The starting design is a 92-residue helical minibinder set against an acyl carrier protein from Sphingomonadaceae.

Target sequence: MTPADRTRRILREHLGVDAEQLTDDAHLADDLGADSLDPVELALAVEDEFSITVTDDETAACTTVGDWIKLVEGRVG

Starting binder sequence: SSAEGEALMALLEKYGEKHPDEMREVGKEVMAMTDAEEAAELAVDLMADLIGDELGLSEDEIEEAKELGKEIVKDPNVQMSVLRLMGMYARQ

This is the structural model for those sequences.
Amino acid sequence: MTPADRTRRILREHLGVDAEQLTDDAHLADDLGADSLDPVELALAVEDEFSITVTDDETAACTTVGDWIKLVEGRVG
Amino acid sequence: SSAEGEALMALLEKYGEKHPDEMREVGKEVMAMTDAEEAAELAVDLMADLIGDELGLSEDEIEEAKELGKEIVKDPNVQMSVLRLMGMYARQ
């Protein structure tokens, strides 16, 4: 699976949404129903999946599906 | 948020290194919540009780620590750091 596909899986599983909802522009809170604790959970899940470190500032900046994918792609390339 | 937040994180990290099983249980309870501010305040309440008991603090001193900790975690950066630490232990 590509890093983008693995990232979308993490988001789908944590947020409980359908794959069709995971467009790059989808906002985690506004479009996908993420609560205020979900960014922390997602950061930890991404760190475990890809063996990378995600800072607090990077976590706060990732508000869309595309933001998370770009973060991961920039680290695993 | 600087010096006080750093002191809070050092206390939590030291406790977790010394008592990882208890910290895992705290983390699971904290991360079961859905609101970050409420989760961080719960973490403060639970950790003040645990650390305060280890240090031999009175009930009044523990209550003062809870009030102070809740003010400290209003800083979004400290709040994120606390929740990240709790989530790390919860996942162990």

All structures and binding outcomes here are computed predictions, not experimental measurements.

The binder covers a hydrophobic patch, formed by target Leu37, Val40 and Leu44, and its acidic border. On one side, binder Met31 lies against target Leu37, Val40 and Glu41, while binder Thr34, Ala36 and Ala39 meet target Asp35, Ser36 and Leu37, respectively. The backbone of binder Ala36 also hydrogen-bonds to that serine.

Binder helix 5 supplies the other side. Its Met80 rests on target Val40, Asp56 and Thr59, its Ser81 hydrogen-bonds to target Asp56, and its Leu83 covers target Leu37 and Val40. Binder Arg84 forms a salt bridge with target Glu47 and a hydrogen bond to the backbone of target Val54. Binder Arg91 lies across target Leu44 and pairs with target Asp48.

Each design carries mutations to the best binder so far, called the template.

S58D/R91K ranks lower than the starting template. Binder loop position 58 has no stable target contact with either side chain. Binder Lys91 keeps the salt bridge to target Asp48 but loses the arginine's packing against target Leu44, which may contribute to the decline.

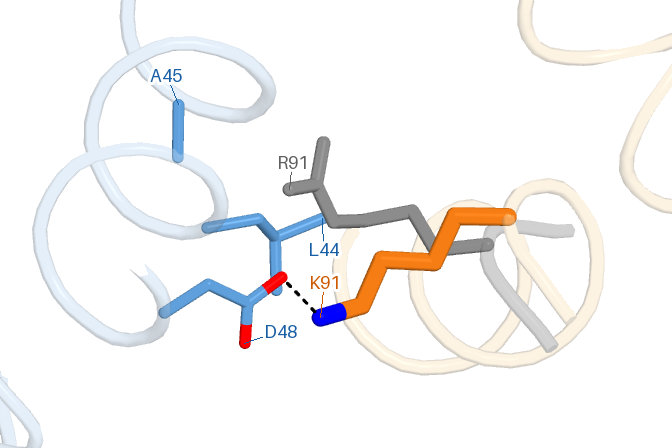
R91K beside target Leu44, Ala45 and Asp48, with the old side chain in gray, the new one in orange and target residues in blue. In every panel, a dashed line is a polar contact in that particular model; the text follows the consensus of the predictions, so the two can differ.

A3E/G87A leaves the ranking essentially unchanged and is not carried forward. Binder position 3 stays out of the interface, and Ala87 grazes target Val40 as well as Leu44. Binder Arg84 and Met88 gain contact with target Leu44 while binder Met31 leaves target Val40, with no evident net benefit.

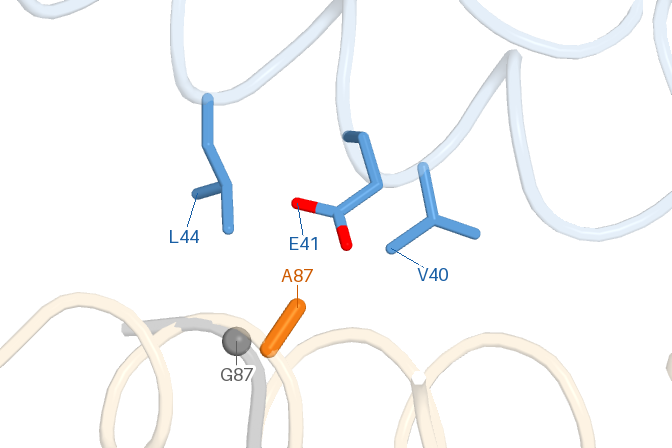
G87A with target Val40, Glu41 and Leu44.

D35E/G87T is strongly disfavored by the calculation. In the template, binder Asp35 only brushes target Ser36, and binder Gly87 does the same to target Leu44. The variant cannot be placed reliably. A branched threonine might crowd a space that accepts alanine, but its effect is not isolated.

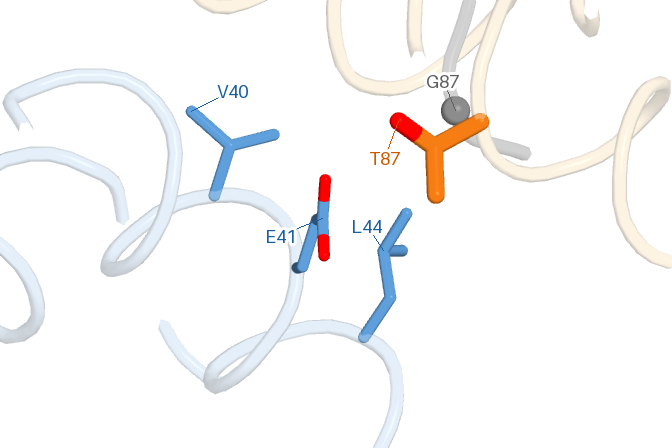
G87T near target Val40, Glu41 and Leu44.

T34F/R91K underperforms by a wide margin in silico. Binder Phe34 contacts target Asp35 as threonine does, although an aromatic ring is plausibly a poorer neighbor for a carboxylate. Binder Lys91 only skims target Leu44 and Asp48, without a salt bridge, and binder Met31 loses target Val40.

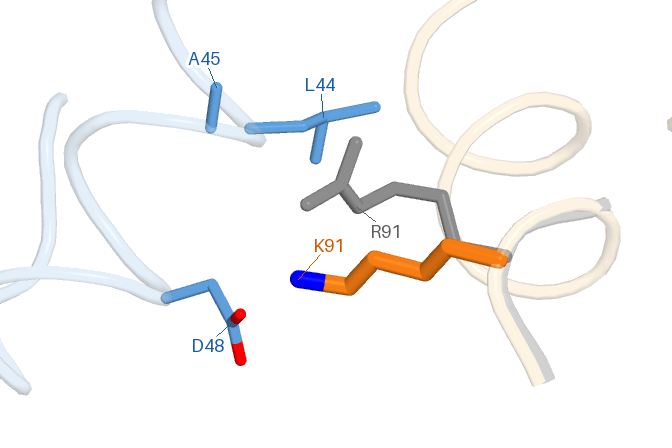
R91K alongside target Leu44, Ala45 and Asp48.

With M31P/L83V, the design ranks far lower. Both original side chains cover target Leu37 and Val40, and the variant has no dependable bound arrangement. Proline may distort binder helix 2, and valine is a weaker helix former than leucine, so the cost could lie in the fold as well as the interface.

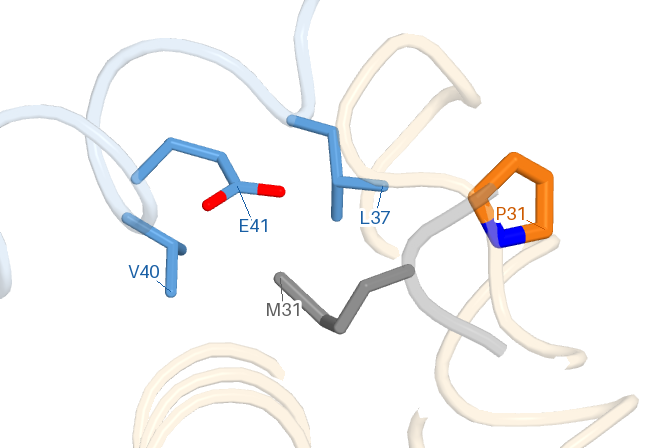
M31P overlaid on the template pose, with target Leu37, Val40 and Glu41.

The calculation heavily disfavors A36E/L83M. Binder Glu36 keeps the backbone hydrogen bond to target Ser36 and now reaches target Leu37, while binder residues 83 and 31 both lose target Val40. Placing a negative charge against a leucine on an already acidic surface is one plausible cost.

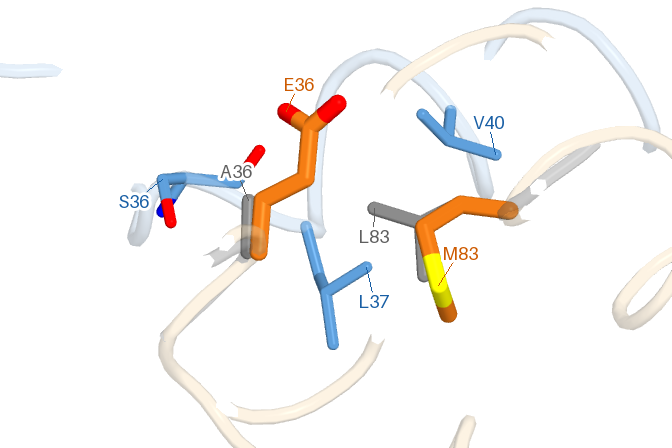
A36E/L83M with target Ser36, Leu37 and Val40.

A36T/A39L ranks far below the template. The two binder alanines sit against target Ser36 and Leu37, and their replacement leaves the docking uncertain. Leucine may be too large for the gap between binder position 39 and target Leu37, though threonine could also contribute.

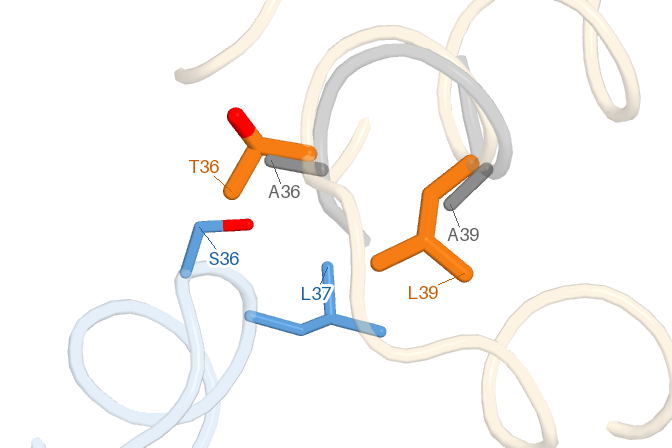
A36T/A39L superimposed on the template pose beside target Ser36 and Leu37.

For M80K/R91K, the result is a steep fall in rank. No reliable complex emerges, so the new contacts are unknown. Binder Met80 normally lies partly on target Val40, and a charged lysine probably suits that site less well, even with target Asp56 nearby.

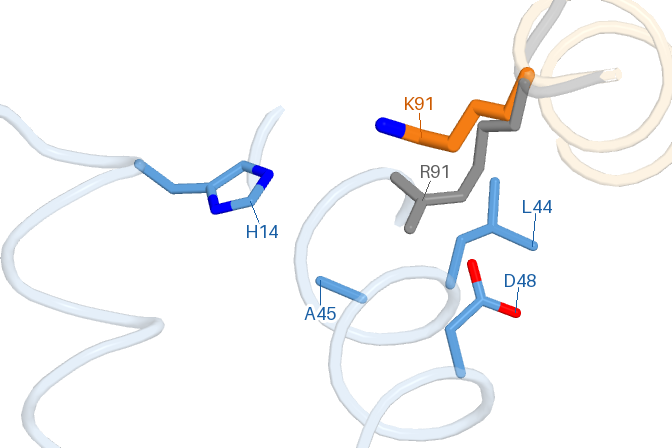
R91K with target His14, Leu44, Ala45 and Asp48.

A39L/R91Q greatly underperforms in silico, and its position on the target is unresolved. Glutamine lacks the charge that pairs binder Arg91 with target Asp48, and binder Leu39 may again crowd target Leu37. The two effects cannot be separated.

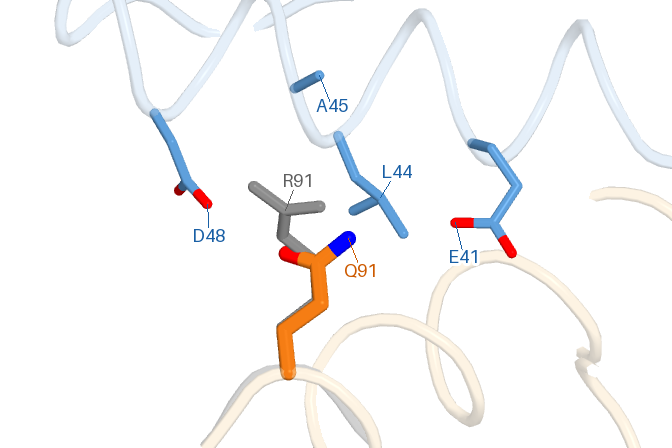
R91Q laid over the template pose, with target Glu41, Leu44, Ala45 and Asp48.

G69L/R91K is disfavored by the calculation. Position 69, in binder helix 4, makes no lasting contact with the target before or after. Binder Lys91 retains only glancing contact with target Leu44 and Asp48, a possible cause, although an effect of Leu69 on the binder's fold cannot be excluded.

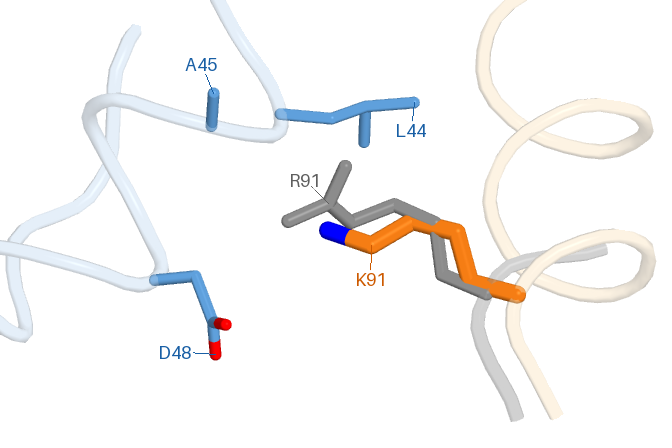
R91K next to target Leu44, Ala45 and Asp48.

L83A/R84H ranks higher and becomes the template. Binder Ala83 keeps contact with target Val40 but gives up target Leu37. Binder His84 trades the arginine's salt bridge and its bond to target Val54 for packing against target Leu44 and Glu47, with a hydrogen bond to the latter. Binder Met80 gains target Ala60, while binder Met31 loses target Leu37 and Val40. The shorter side chains may let helix 5 settle more snugly, but neither mutation can be credited alone.

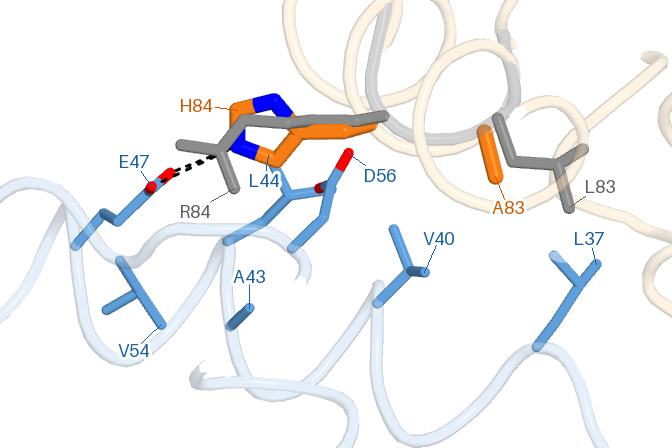
L83A/R84H among target Leu37, Val40, Ala43, Leu44, Glu47, Val54 and Asp56.

Against this template, M80N/H84V ranks much lower and yields no trustworthy placement. Asparagine offers less nonpolar surface than binder Met80 presents to target Asp56, Thr59 and Ala60. Valine cannot reproduce the hydrogen bond from binder His84 to target Glu47. Either loss could unsettle helix 5.

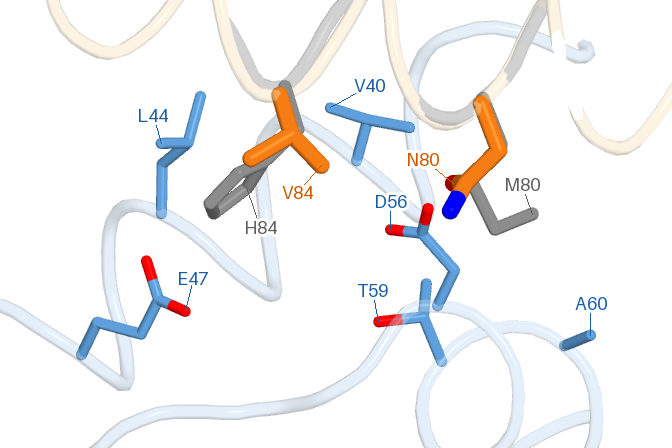
M80N/H84V on the template pose, with target Val40, Leu44, Glu47, Asp56, Thr59 and Ala60.

T34L/A39W is sharply disfavored, with the bound geometry left in doubt. Leucine removes a hydroxyl next to target Asp35, and tryptophan puts a large ring where binder Ala39 meets target Leu37. Crowding at position 39 would be consistent with both designs carrying A39L.

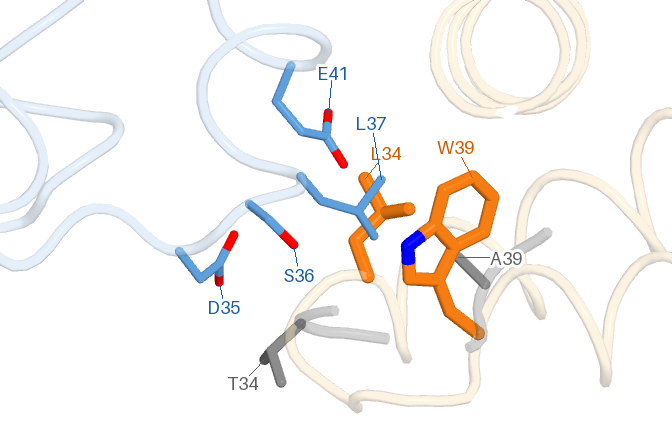
T34L/A39W overlaid on the template pose near target Asp35, Ser36, Leu37 and Glu41.

A36I/R91K outperforms the template in silico, and both mutations are carried forward. Binder Ile36 preserves the packing and backbone hydrogen bond to target Ser36 and adds contact with target Leu37, which binder Met31 also regains. Binder Lys91 here keeps both the packing against target Leu44 and the salt bridge to target Asp48. Since lysine only matches the arginine's contacts, isoleucine seems the likelier source of the gain, though it is not tested alone. It reaches the same leucine as the earlier Glu36, but with a nonpolar side chain.

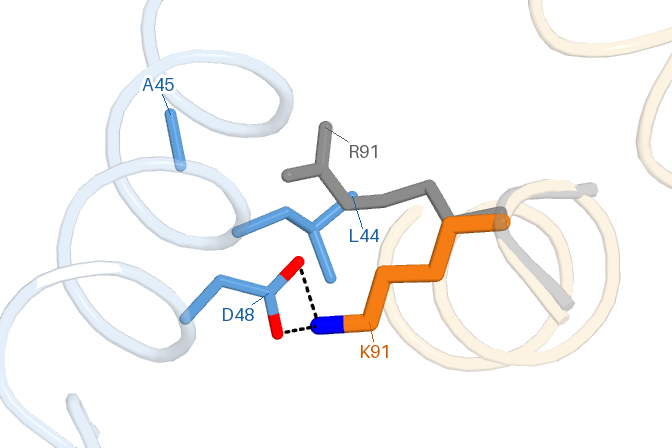
R91K shown with target Leu44, Ala45 and Asp48.

D35L/M88Y ranks lower than the updated template. Binder position 35 still only brushes target Ser36, while binder Tyr88 makes fainter contact with target Leu44 than methionine does in this template. That loss may outweigh a new hydrogen bond between the backbones of binder Thr34 and target Leu37.

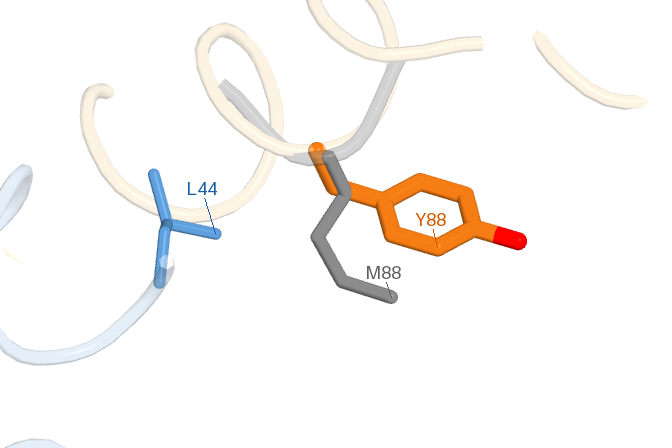
M88Y beside target Leu44.

The pair A39P/H84D is strongly disfavored by the calculation and cannot be docked with confidence. Proline may disrupt binder helix 3 where it meets target Leu37. Aspartate at binder position 84 would be expected to repel target Glu47, the histidine's hydrogen-bond partner.

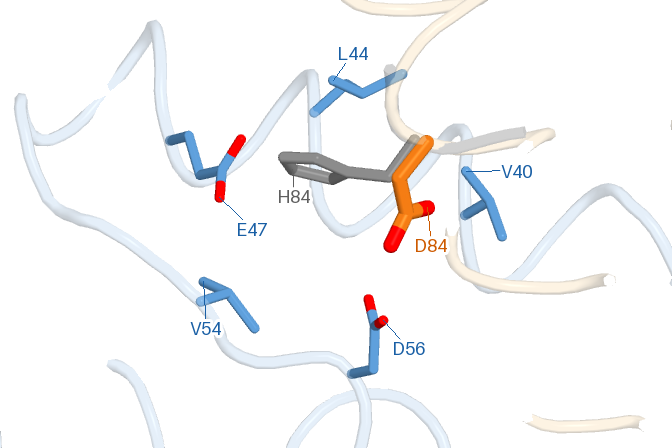
H84D superimposed on the template pose, with target Val40, Leu44, Glu47, Val54 and Asp56.

M80K/S81E underperforms severely in silico. Binder Lys80 stays against target Asp56 but loses target Thr59 and Ala60. Binder Glu81 forfeits the serine's hydrogen bond to target Asp56 and brings a like charge near it. Lost packing and repulsion may both contribute.

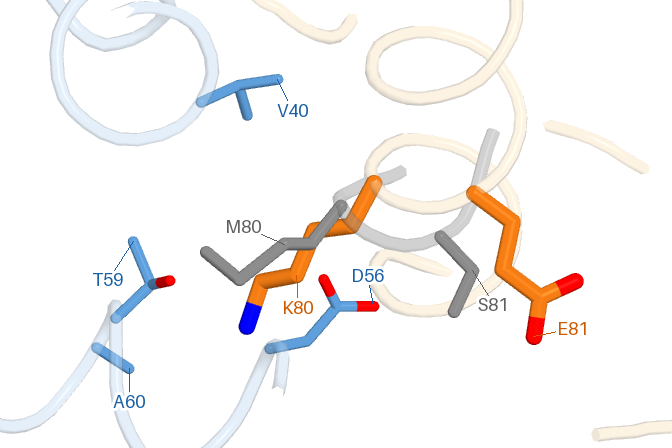
M80K/S81E with target Val40, Asp56, Thr59 and Ala60.

The best design overall is A36I/L83A/R84H/R91K, which ranks far higher than the start and has a confidently predicted interface.

Final binder sequence: SSAEGEALMALLEKYGEKHPDEMREVGKEVMAMTDIEEAAELAVDLMADLIGDELGLSEDEIEEAKELGKEIVKDPNVQMSVAHLMGMYAKQ

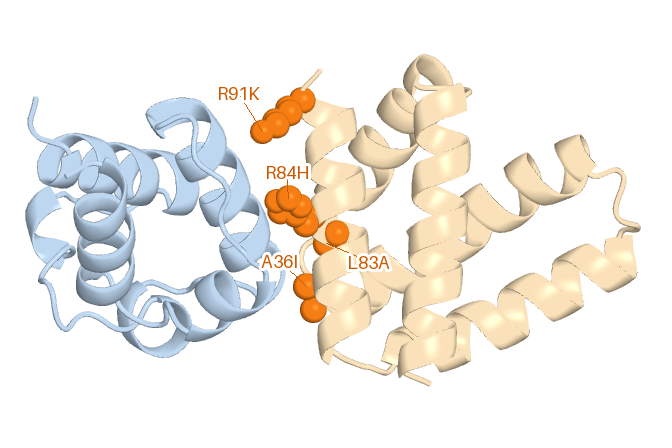
The whole final complex, with the target in pale blue, the binder in pale orange and the side chains changed from the start as orange spheres.

For this target, the predictions favor nonpolar cover over Leu37, Val40 and Leu44, with hydrogen-bond donors or positive charge facing the surrounding acids. Binder Met31, Ile36 and a small Ala39 enclose target Leu37, while binder Thr34 meets target Asp35 and the backbone of binder residue 36 bonds to target Ser36. On binder helix 5, the favored set is Met80 against target Asp56, Thr59 and Ala60, a compact Ala83 over target Val40, and Met88 on target Leu44. Binder Ser81, His84 and Lys91 engage target Asp56, Glu47 and Asp48, respectively, and arginine makes the same contacts as lysine at position 91.

The predictions disfavor designs with bulk at binder position 39, proline in the contacting helices, polar replacements for Met80, or acidic side chains at binder positions 36, 81 and 84. Because every mutation is tested with a partner, these preferences for individual positions remain inferences.